An antibody Fv against BolA

The starting design was an antibody Fv set against BolA, a DNA-binding transcriptional regulator from Gammaproteobacteria. Its heavy chain (HC) lay across a helix and a strand, while its light chain (LC) mainly met the neighbouring loops. All structures and binding effects were computed, not measured.

Target: MVIQQSITEKLQAALSPQYLDVVNESHMHSVPANSETHFKLVIVTDAFNAKRKVARQQHVYQLLAEELAGPVHALAMHTYTPDEWQDRAAPAPDSPNCLGGSKKDQG

Starting design: VH: QVQLVQSGAEVKKPGASVKVSCKAFGYISTLSVDHWVRQAPGQGLEWVGWIFMINGITNYAQKFQGRVTMTRDTSISTAYMELSRLRSDDTAVYYCARKLIHEHEFRLNIYWGQGTMVTVSS VL: DIQMTQSPSSVSASVGDRVTIACRASQSILNYLNWYQQRPGKAPQLLIYAASVLQSGVPSRFSGSGSGTDFTLTINSLQPEDFATYYCQQEFTSRLTFGGGTKLEIK

Computed backbone of the complex, before any changes:
């Protein structure tokens, strides 16, 4: 978990995330079981405020340029502000029009 | 069908500079790292440095620090390596090797240019 | 930087022979070791990545093993087209380094 820890430490230091998940997905691919070449990131941070997804991704790529130029072969990421993260986890509010939802017209 | 095409062979005098280009065809992602590797006649492979194509961040081998500059033009998927204050032991084939990084790729995606011969002679 | 020591520097062998090439790193590189084949006048071609994973299209007579500091490339049942120079290369760091190469000559 050497590369995973390095990525985690860099992202924690640079972004001070409220939530960070660094998932080694290498075992799902055609590489040896202990490889650290394929990662998925979930990053929740206020540092993404006022940034669109492309700008967030470019910032993360810059932070991890050394890993991308060396051991990492694939990187997927999901980036959120804390507000976006809360909205994603919140139950969908009941629709006012669905209060009379006696009719099943949603498929 | 990714293909890297490098600029043509160059003959230079000691003290001059050379700029080699490496243009990619057949991919649409800018998430890539362009490594430069050289090989003197009859010798092994020697890493020169890399440039991160998205933002232009570079890392150079210590031997070339201060003499090499790597740049890129993302609009044409092209990387450049410029080596200054040339000397005869810079005579080599210079290769670009581009590493493509995808979200769901399972293998190492690295592609090599055909090489550019740079000859430095008085 | 990580030094890669490759041995032997050359080997002569007959068609059908088994050839083994060794590569040693100056520090652990886990399994971040690639093997390249280079024919005269051509660019290097990736044979093996992650120490043991064959690149697409590489014949099964090629195999790689090792982790940490000691690695081997094995060619079972050597063929005439295997006349080439072989290089190991680490990507544990972004500052790539190559072994000195092994020239394989067919008797």
């Amino acid at each position: 978990m050497v590369i995973q820890q390095s990525i985690t430490e860099k992202l924690q230091a640079a972004l001070s995330p409220q939530y960070l998940d660094v998932v080694n997905e290498s075992h799902m691919h055609s590489v040896p079981a202990n490889s650290e070449t394929h990662f998925k990131l979930v990053i929740v941070t206020d540092a993404f405020n006022a940034k669109r997804k492309v700008a967030r991704q470019q910032h993360v790529y810059q932070l991890l340029a050394e890993e991308l130029a060396g051991p990492v072969h694939a990187l997927a990421m999901h980036t959120y502000t804390p507000d976006e993260w809360q909205d994603r986890a919140a139950p969908a509010p009941d629709s006012p029009n669905c209060l009379g939802g006696s009719k099943k017209d949603q498929g | 069908q990714v293909q890297l095409v490098q600029s043509g062979a160059e003959v230079k005098k000691p003290g001059a500079s050379v700029k080699v280009s490496c243009k990619a065809f057949g991919y649409i992602s800018t998430l890539s790292v362009d490594h430069w590797v050289r090989q003197a006649p009859g010798q092994g492979l020697e890493w020169v440095g890399w440039i991160f194509m998205i933002n232009g961040i570079t890392n150079y081998a210590q031997k070339f620090q201060g003499r090499v500059t790597m740049t890129r033009d993302t609009s044409i998927s092209t990387a450049y390596m410029e080596l200054s204050r040339l000397r005869s032991d810079d005579t080599a084939v210079y290769y670009c090797a581009r590493k493509l990084i995808h979200e769901h790729e399972f293998r190492l995606n690295i592609y090599w240019g055909q090489g550019t011969m740079v000859t430095v002679s008085s | 930087d990580i030094q890669m020591t490759q041995s032997p520097s050359s080997v002569s062998a007959s068609v059908g022979d088994r050839v083994t090439i060794a590569c040693r790193a100056s520090q652990s590189i886990l399994n971040y070791l690639n093997w390249y084949q280079q024919r005269p006048g051509k660019a290097p071609q990736l044979l093996i990545y992650a120490a043991s994973v064959l690149q697409s299209g590489v014949p099964s007579r090629f195999s790689g093993s090792g982790s940490g500091t000691d690695f081997t490339l094995t060619i079972n049942s050597l063929q005439p087209e295997d006349f080439a120079t072989y290089y190991c290369q680490q990507e544990f760091t972004s500052r790539l380094t190559f072994g000195g190469g092994t020239k394989l000559e067919i008797k």

Numbering is sequential along each chain, and residues without HC or LC belong to BolA. CDR-H2 covered the helix from Tyr61 to Ala69, CDR-H3 followed His73 to Ala76, and the LC reached Val2, Ile3 and the loop around Pro32.

The first step put proline in place of HC Asn59, which hydrogen-bonded to Glu66. With proline there, predicted binding stayed about level. It only grazed Glu66, but new packing elsewhere on Gln62 and Val31 may have compensated. The change was not kept.

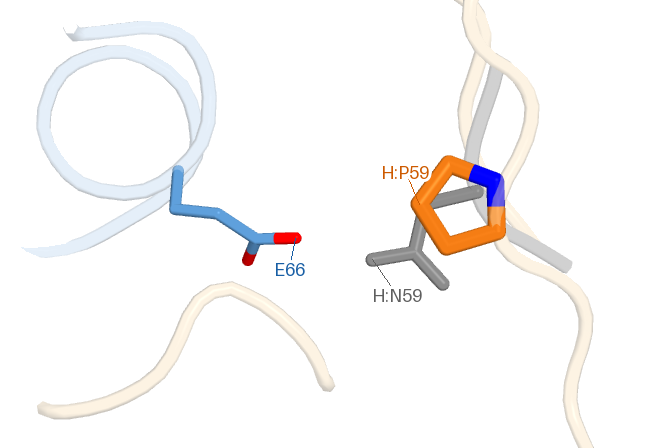
Proline (orange) in place of HC Asn59 (gray), beside the target's Glu66 (blue). Only one of the repeated predictions is pictured each time, with dashes for its possible hydrogen bonds; the text follows the consensus of the predictions, so the two can differ.

Next came leucine in place of HC Asn55, which had only brushed Gln62. This variant's predicted affinity was higher than that of the running best. Leucine packed against Gln58, Tyr61 and Gln62, although HC Ile54 lost Tyr61. A nonpolar side chain probably suited the aromatic ring and glutamine methylenes of this helix face. The change was carried forward.

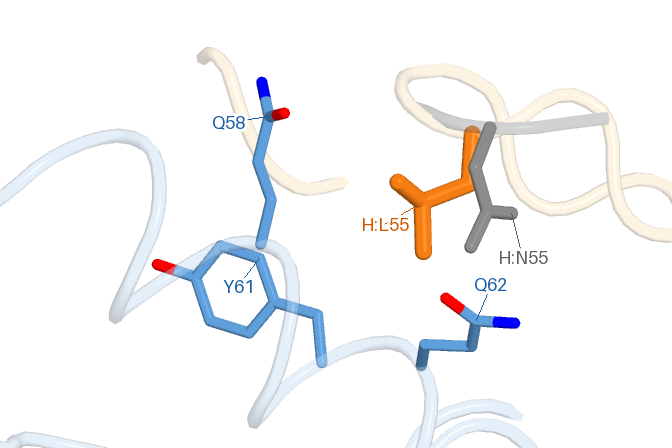
Leucine in place of HC Asn55, with Gln58, Tyr61 and Gln62.

Tryptophan was tried in place of LC Glu91, a hydrogen-bond partner of His73. Binding was expected to stay level with the running best. The indole lay against Thr37, Pro71 and His73, perhaps trading a polar bond for packing of similar worth. Glutamate stayed.

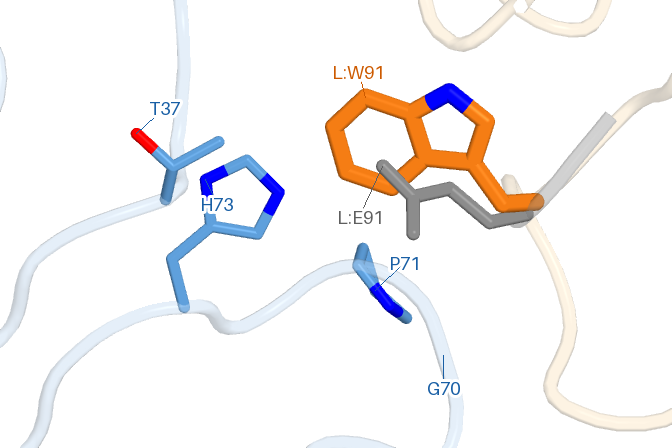
Tryptophan in place of LC Glu91, with Thr37, Gly70, Pro71 and His73.

HC Leu31 rested on Tyr61. Bearing tryptophan in its place, the binder was predicted to bind less strongly. The ring reached Gln58 as well as Tyr61, while HC Ile101 lost Ala74. That same loss had been tolerated in the previous step, so awkward bulk beside the helix may be the better explanation. Leucine was retained.

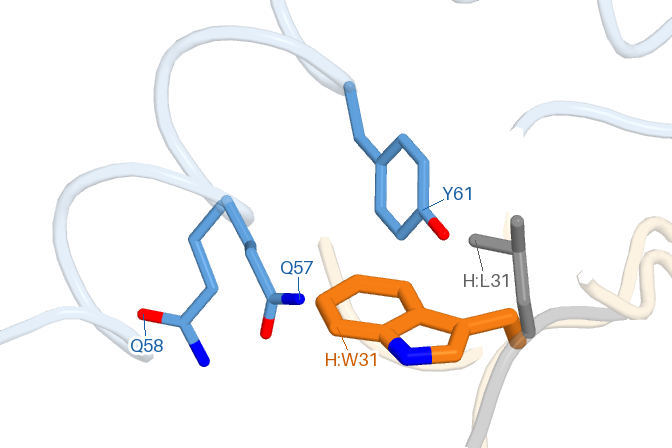
Tryptophan in place of HC Leu31, with Gln57, Gln58 and Tyr61.

Tyrosine then went in place of LC Val53, which touched Pro32. The computed verdict was that it bound about the same. Tyrosine spread over Ser30, Val31 and Pro32 and hydrogen-bonded to the Val31 backbone, but extra contact with this loop apparently counted for little. It was not adopted.

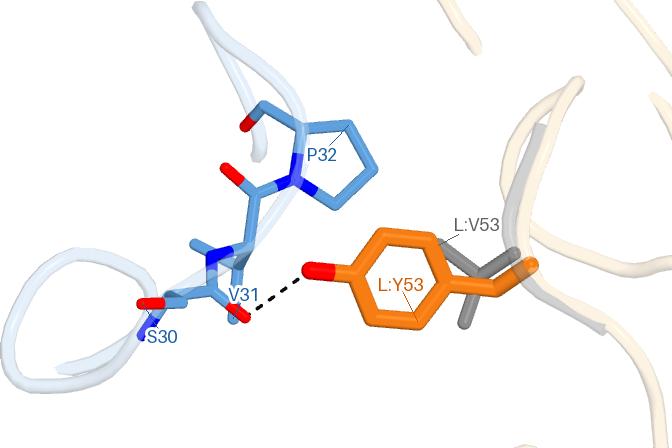
Tyrosine in place of LC Val53, with Ser30, Val31 and Pro32.

Methionine was put in place of HC His102, whose backbone hydrogen-bonded to that of Leu75. On this prediction, binding would be little different. The bond persisted, as suits an interaction that uses no side chain, though HC Phe106 lost His29. Histidine stayed.

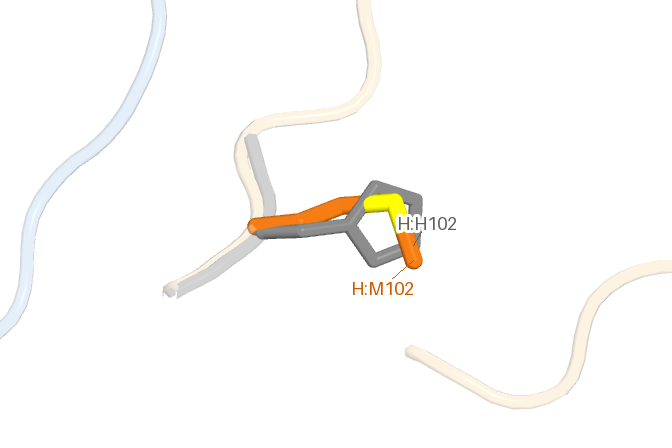
Methionine in place of HC His102, with no target residue close enough to show.

Another step put proline in place of HC His35, which hydrogen-bonded to the Ala69 backbone. With proline present, predicted binding fell. Proline made no lasting target contact and cannot donate a hydrogen bond, which probably explained the decline, though it may also have distorted the local backbone. It was discarded.

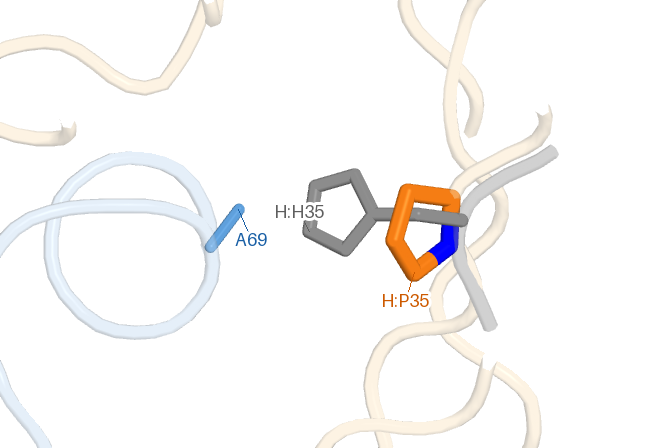
Proline in place of HC His35, with Ala69.

Glutamine was tried in place of LC Tyr49, a framework residue that skimmed Val31 and His73. Modelled affinity seemed the same as that of the running best. Glutamine touched both just as lightly, suggesting that little was at stake, and it was not kept.

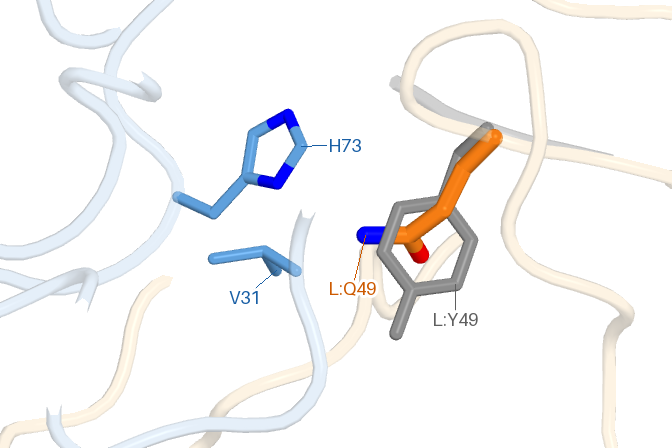
Glutamine in place of LC Tyr49, with Val31 and His73.

Histidine went in place of LC Tyr32, which contacted Ile3, Thr37 and Pro71 and hydrogen-bonded to the Glu36 backbone. Binding was expected to increase relative to the running best. Histidine packed against Glu36 and Pro71, while LC Ala50 and LC Val53 let go of Pro32. These sparser contacts did not explain the gain. The change was carried forward.

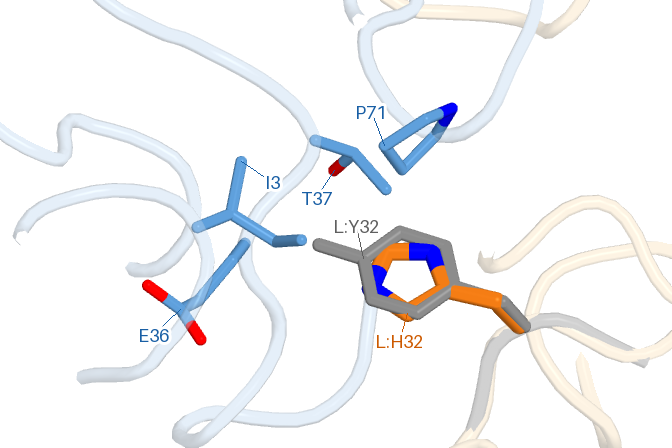
Histidine in place of LC Tyr32, with the earlier binder overlaid on the new pose beside Ile3, Glu36, Thr37 and Pro71.

A combined step put glutamine in place of HC Phe106, serine in place of HC Leu108 and histidine in place of LC Ser56. The phenylalanine had touched His29 and bonded through its backbone to His38, the leucine had met His73, and LC Ser56 had no stable partner. Bearing all three, the binder was predicted to bind with much the same strength. Glutamine kept His29 but not the His38 bond, serine only grazed His73, and histidine found no partner. The lost contacts seemed dispensable, and the running best stood.

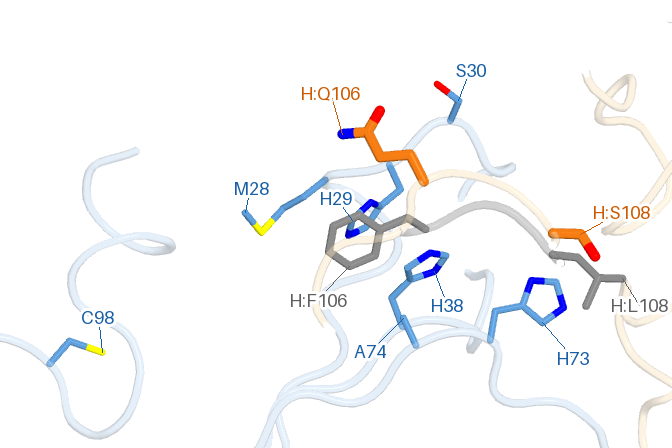
Glutamine in place of HC Phe106 and serine in place of HC Leu108, near His29, His38 and His73.

Then came leucine in place of HC Phe52, proline in place of HC His102 and aspartate in place of HC Glu105. The phenylalanine had covered Tyr61, Ala65 and Leu68, the histidine had paired backbones with Leu75, and the glutamate by then only brushed Ala74. The computed verdict was better binding. Leucine held Tyr61 alone, proline kept the Leu75 bond, and the aspartate backbone bonded to His38. HC Ile54 gained Gln58 and Tyr61, and HC Ile57 gained Ala65. A smaller side chain may have let CDR-H2 settle, and proline may have stiffened CDR-H3, but no change could be credited alone. All three were carried forward.

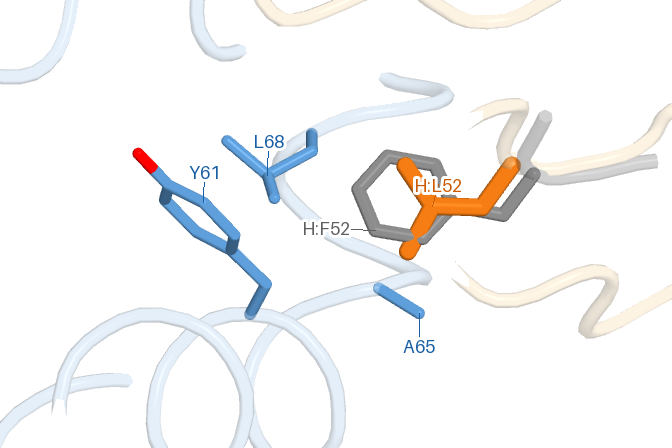
Leucine in place of HC Phe52, with Tyr61, Ala65 and Leu68.

Tyrosine was tried in place of LC Ser52, which scarcely reached Pro32. On this prediction, the change would leave binding much as it was. The ring did pack against Pro32, again suggesting little reward for covering this loop. Serine stayed.

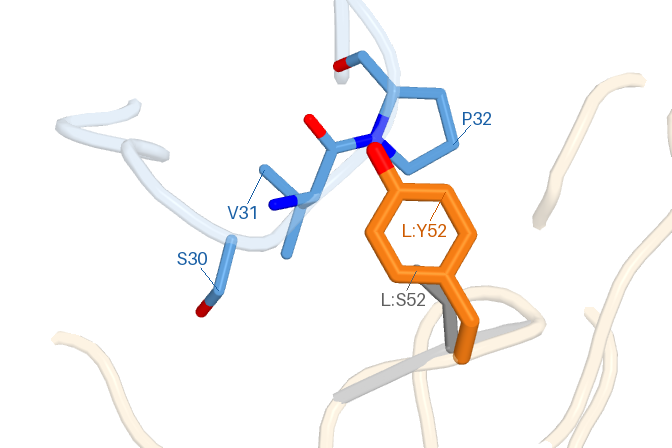
Tyrosine in place of LC Ser52, with Ser30, Val31 and Pro32.

The next step put lysine in place of HC Trp50, isoleucine in place of HC Leu52 and leucine in place of HC His104. The tryptophan had spanned Ala65, Glu66 and Ala69, HC Leu52 had met Tyr61, and the histidine had grazed Ala76. With these in place, predicted binding fell sharply. Lysine retained only Ala69, isoleucine shifted to Ala65, and the new leucine brushed His29. HC His35 lost its hold on Ala69, and HC Ile54 lost Tyr61. A loosened grip on the helix was the likely cause, though no single change could be blamed. The set was discarded.

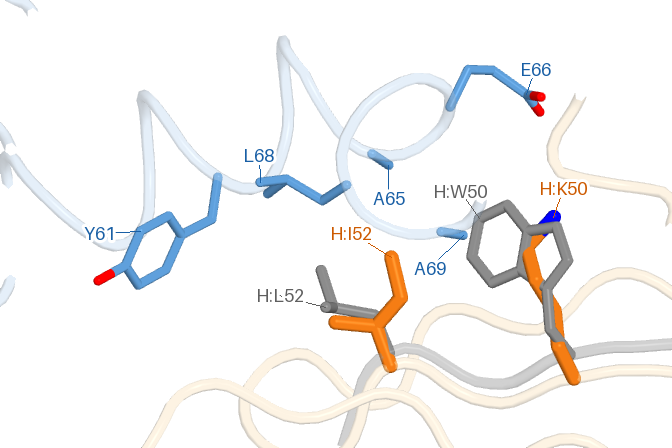
Lysine in place of HC Trp50 and isoleucine in place of HC Leu52, with Tyr61, Ala65, Glu66, Leu68 and Ala69.

Aspartate in place of HC Leu52 came with leucine in place of HC Ile101 and tyrosine in place of LC Phe92. The old residues had touched, respectively, Tyr61, Leu68 with Ala74, and Val2 with Ile3. Modelled affinity was lower than that of the running best. Aspartate made no steady contact, leucine met Leu68, Val72 and His73, and tyrosine kept the old partners. Replacing nonpolar packing with a charge may have outweighed hydrogen bonds regained elsewhere to Glu66, although that change was not tested alone. None was kept.

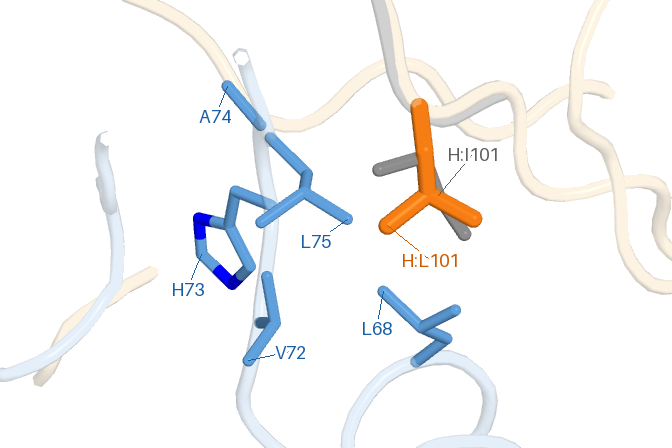
Leucine in place of HC Ile101, with Leu68 and Val72 through Leu75.

Asparagine went in place of HC Leu100, tyrosine in place of HC Arg107 and aspartate in place of LC Ser52. Both HC residues had skimmed His73, and the serine had skimmed Pro32. Binding was expected to stay level with the running best. Asparagine and aspartate remained marginal and tyrosine had no stable contact, so these positions probably contributed little. The set was not adopted.

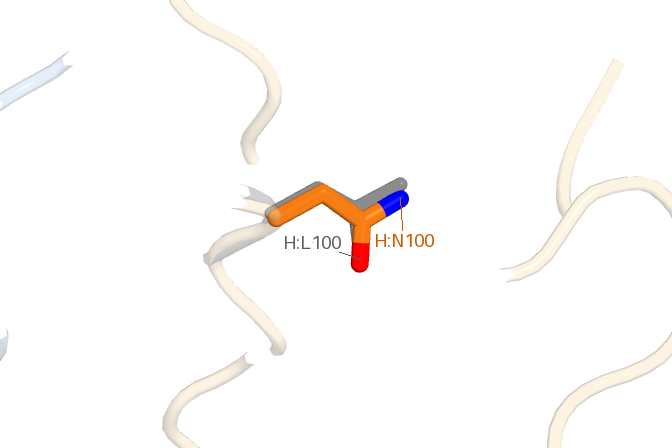
Asparagine in place of HC Leu100, with no target residue close enough to show.

Another step put glutamate in place of HC Asp105, phenylalanine in place of HC Arg107 and glycine in place of LC Ser52. The aspartate backbone had bonded to His38, while the others lightly touched His73 and Pro32, respectively. So changed, the binder was predicted to bind about as strongly. The glutamate backbone bonded to His29 and His38, and the other two lost contact. Either acid apparently served, perhaps because the main chain did the bonding. The running best stood.

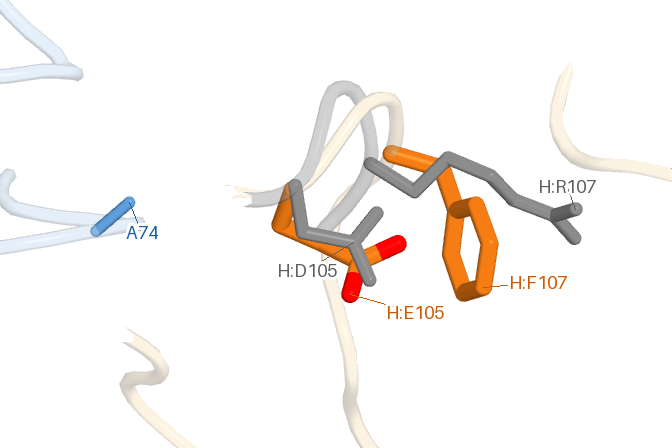
Glutamate in place of HC Asp105 and phenylalanine in place of HC Arg107, with Ala74.

Arginine in place of LC Leu30 was combined with histidine in place of LC Tyr49 and leucine in place of LC Phe92. LC Leu30 had rested on Val2, the tyrosine had brushed Val31 and His73, and the phenylalanine had covered Val2 and Ile3. The computed verdict was about equal binding. Arginine formed a salt bridge with Glu36 and histidine packed against His73, possibly offsetting the lost cover of Val2 and Ile3. These changes were not kept.

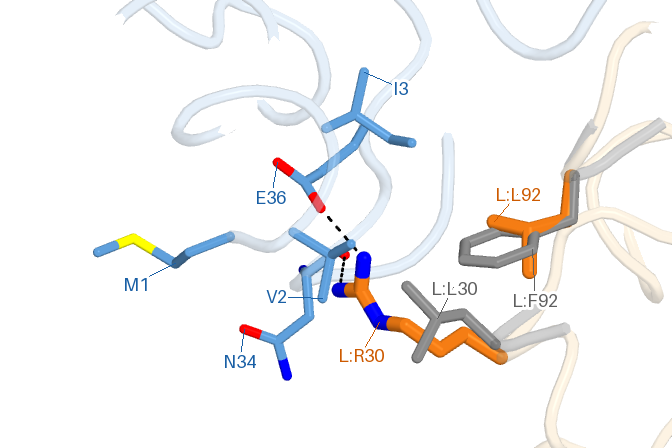
Arginine in place of LC Leu30 and leucine in place of LC Phe92, near Val2, Ile3 and Glu36.

The overall best design carried HC Leu52, HC Leu55, HC Pro102, HC Asp105 and LC His32, and was predicted to bind far better than the start.

Final design: VH: QVQLVQSGAEVKKPGASVKVSCKAFGYISTLSVDHWVRQAPGQGLEWVGWILMILGITNYAQKFQGRVTMTRDTSISTAYMELSRLRSDDTAVYYCARKLIPEHDFRLNIYWGQGTMVTVSS VL: DIQMTQSPSSVSASVGDRVTIACRASQSILNHLNWYQQRPGKAPQLLIYAASVLQSGVPSRFSGSGSGTDFTLTINSLQPEDFATYYCQQEFTSRLTFGGGTKLEIK

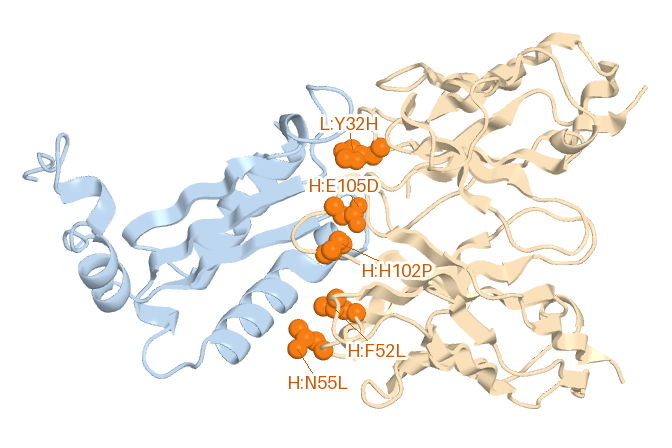
The final complex, with BolA pale blue, the binder pale orange and side chains that differ from the start as orange spheres.

The predictions favored, above all, a close nonpolar fit to the BolA helix from Gln58 to Ala69. This meant medium aliphatic side chains at HC 31, 52, 54, 55 and 57, with HC Trp50 across the helix end and HC His35 bonding to the Ala69 backbone. HC Lys99, never varied, bonded to the backbones of Leu68, Gly70 and Val72. HC 102 and HC 105 bonded through their main chains and accepted different side chains, while histidine was preferred to tyrosine at LC 32. Larger rings at LC 52, 53 and 91 brought no predicted gain. The predictions disfavored tryptophan at HC 31, proline at HC 35, and the combinations that placed a charge at HC 50 or HC 52.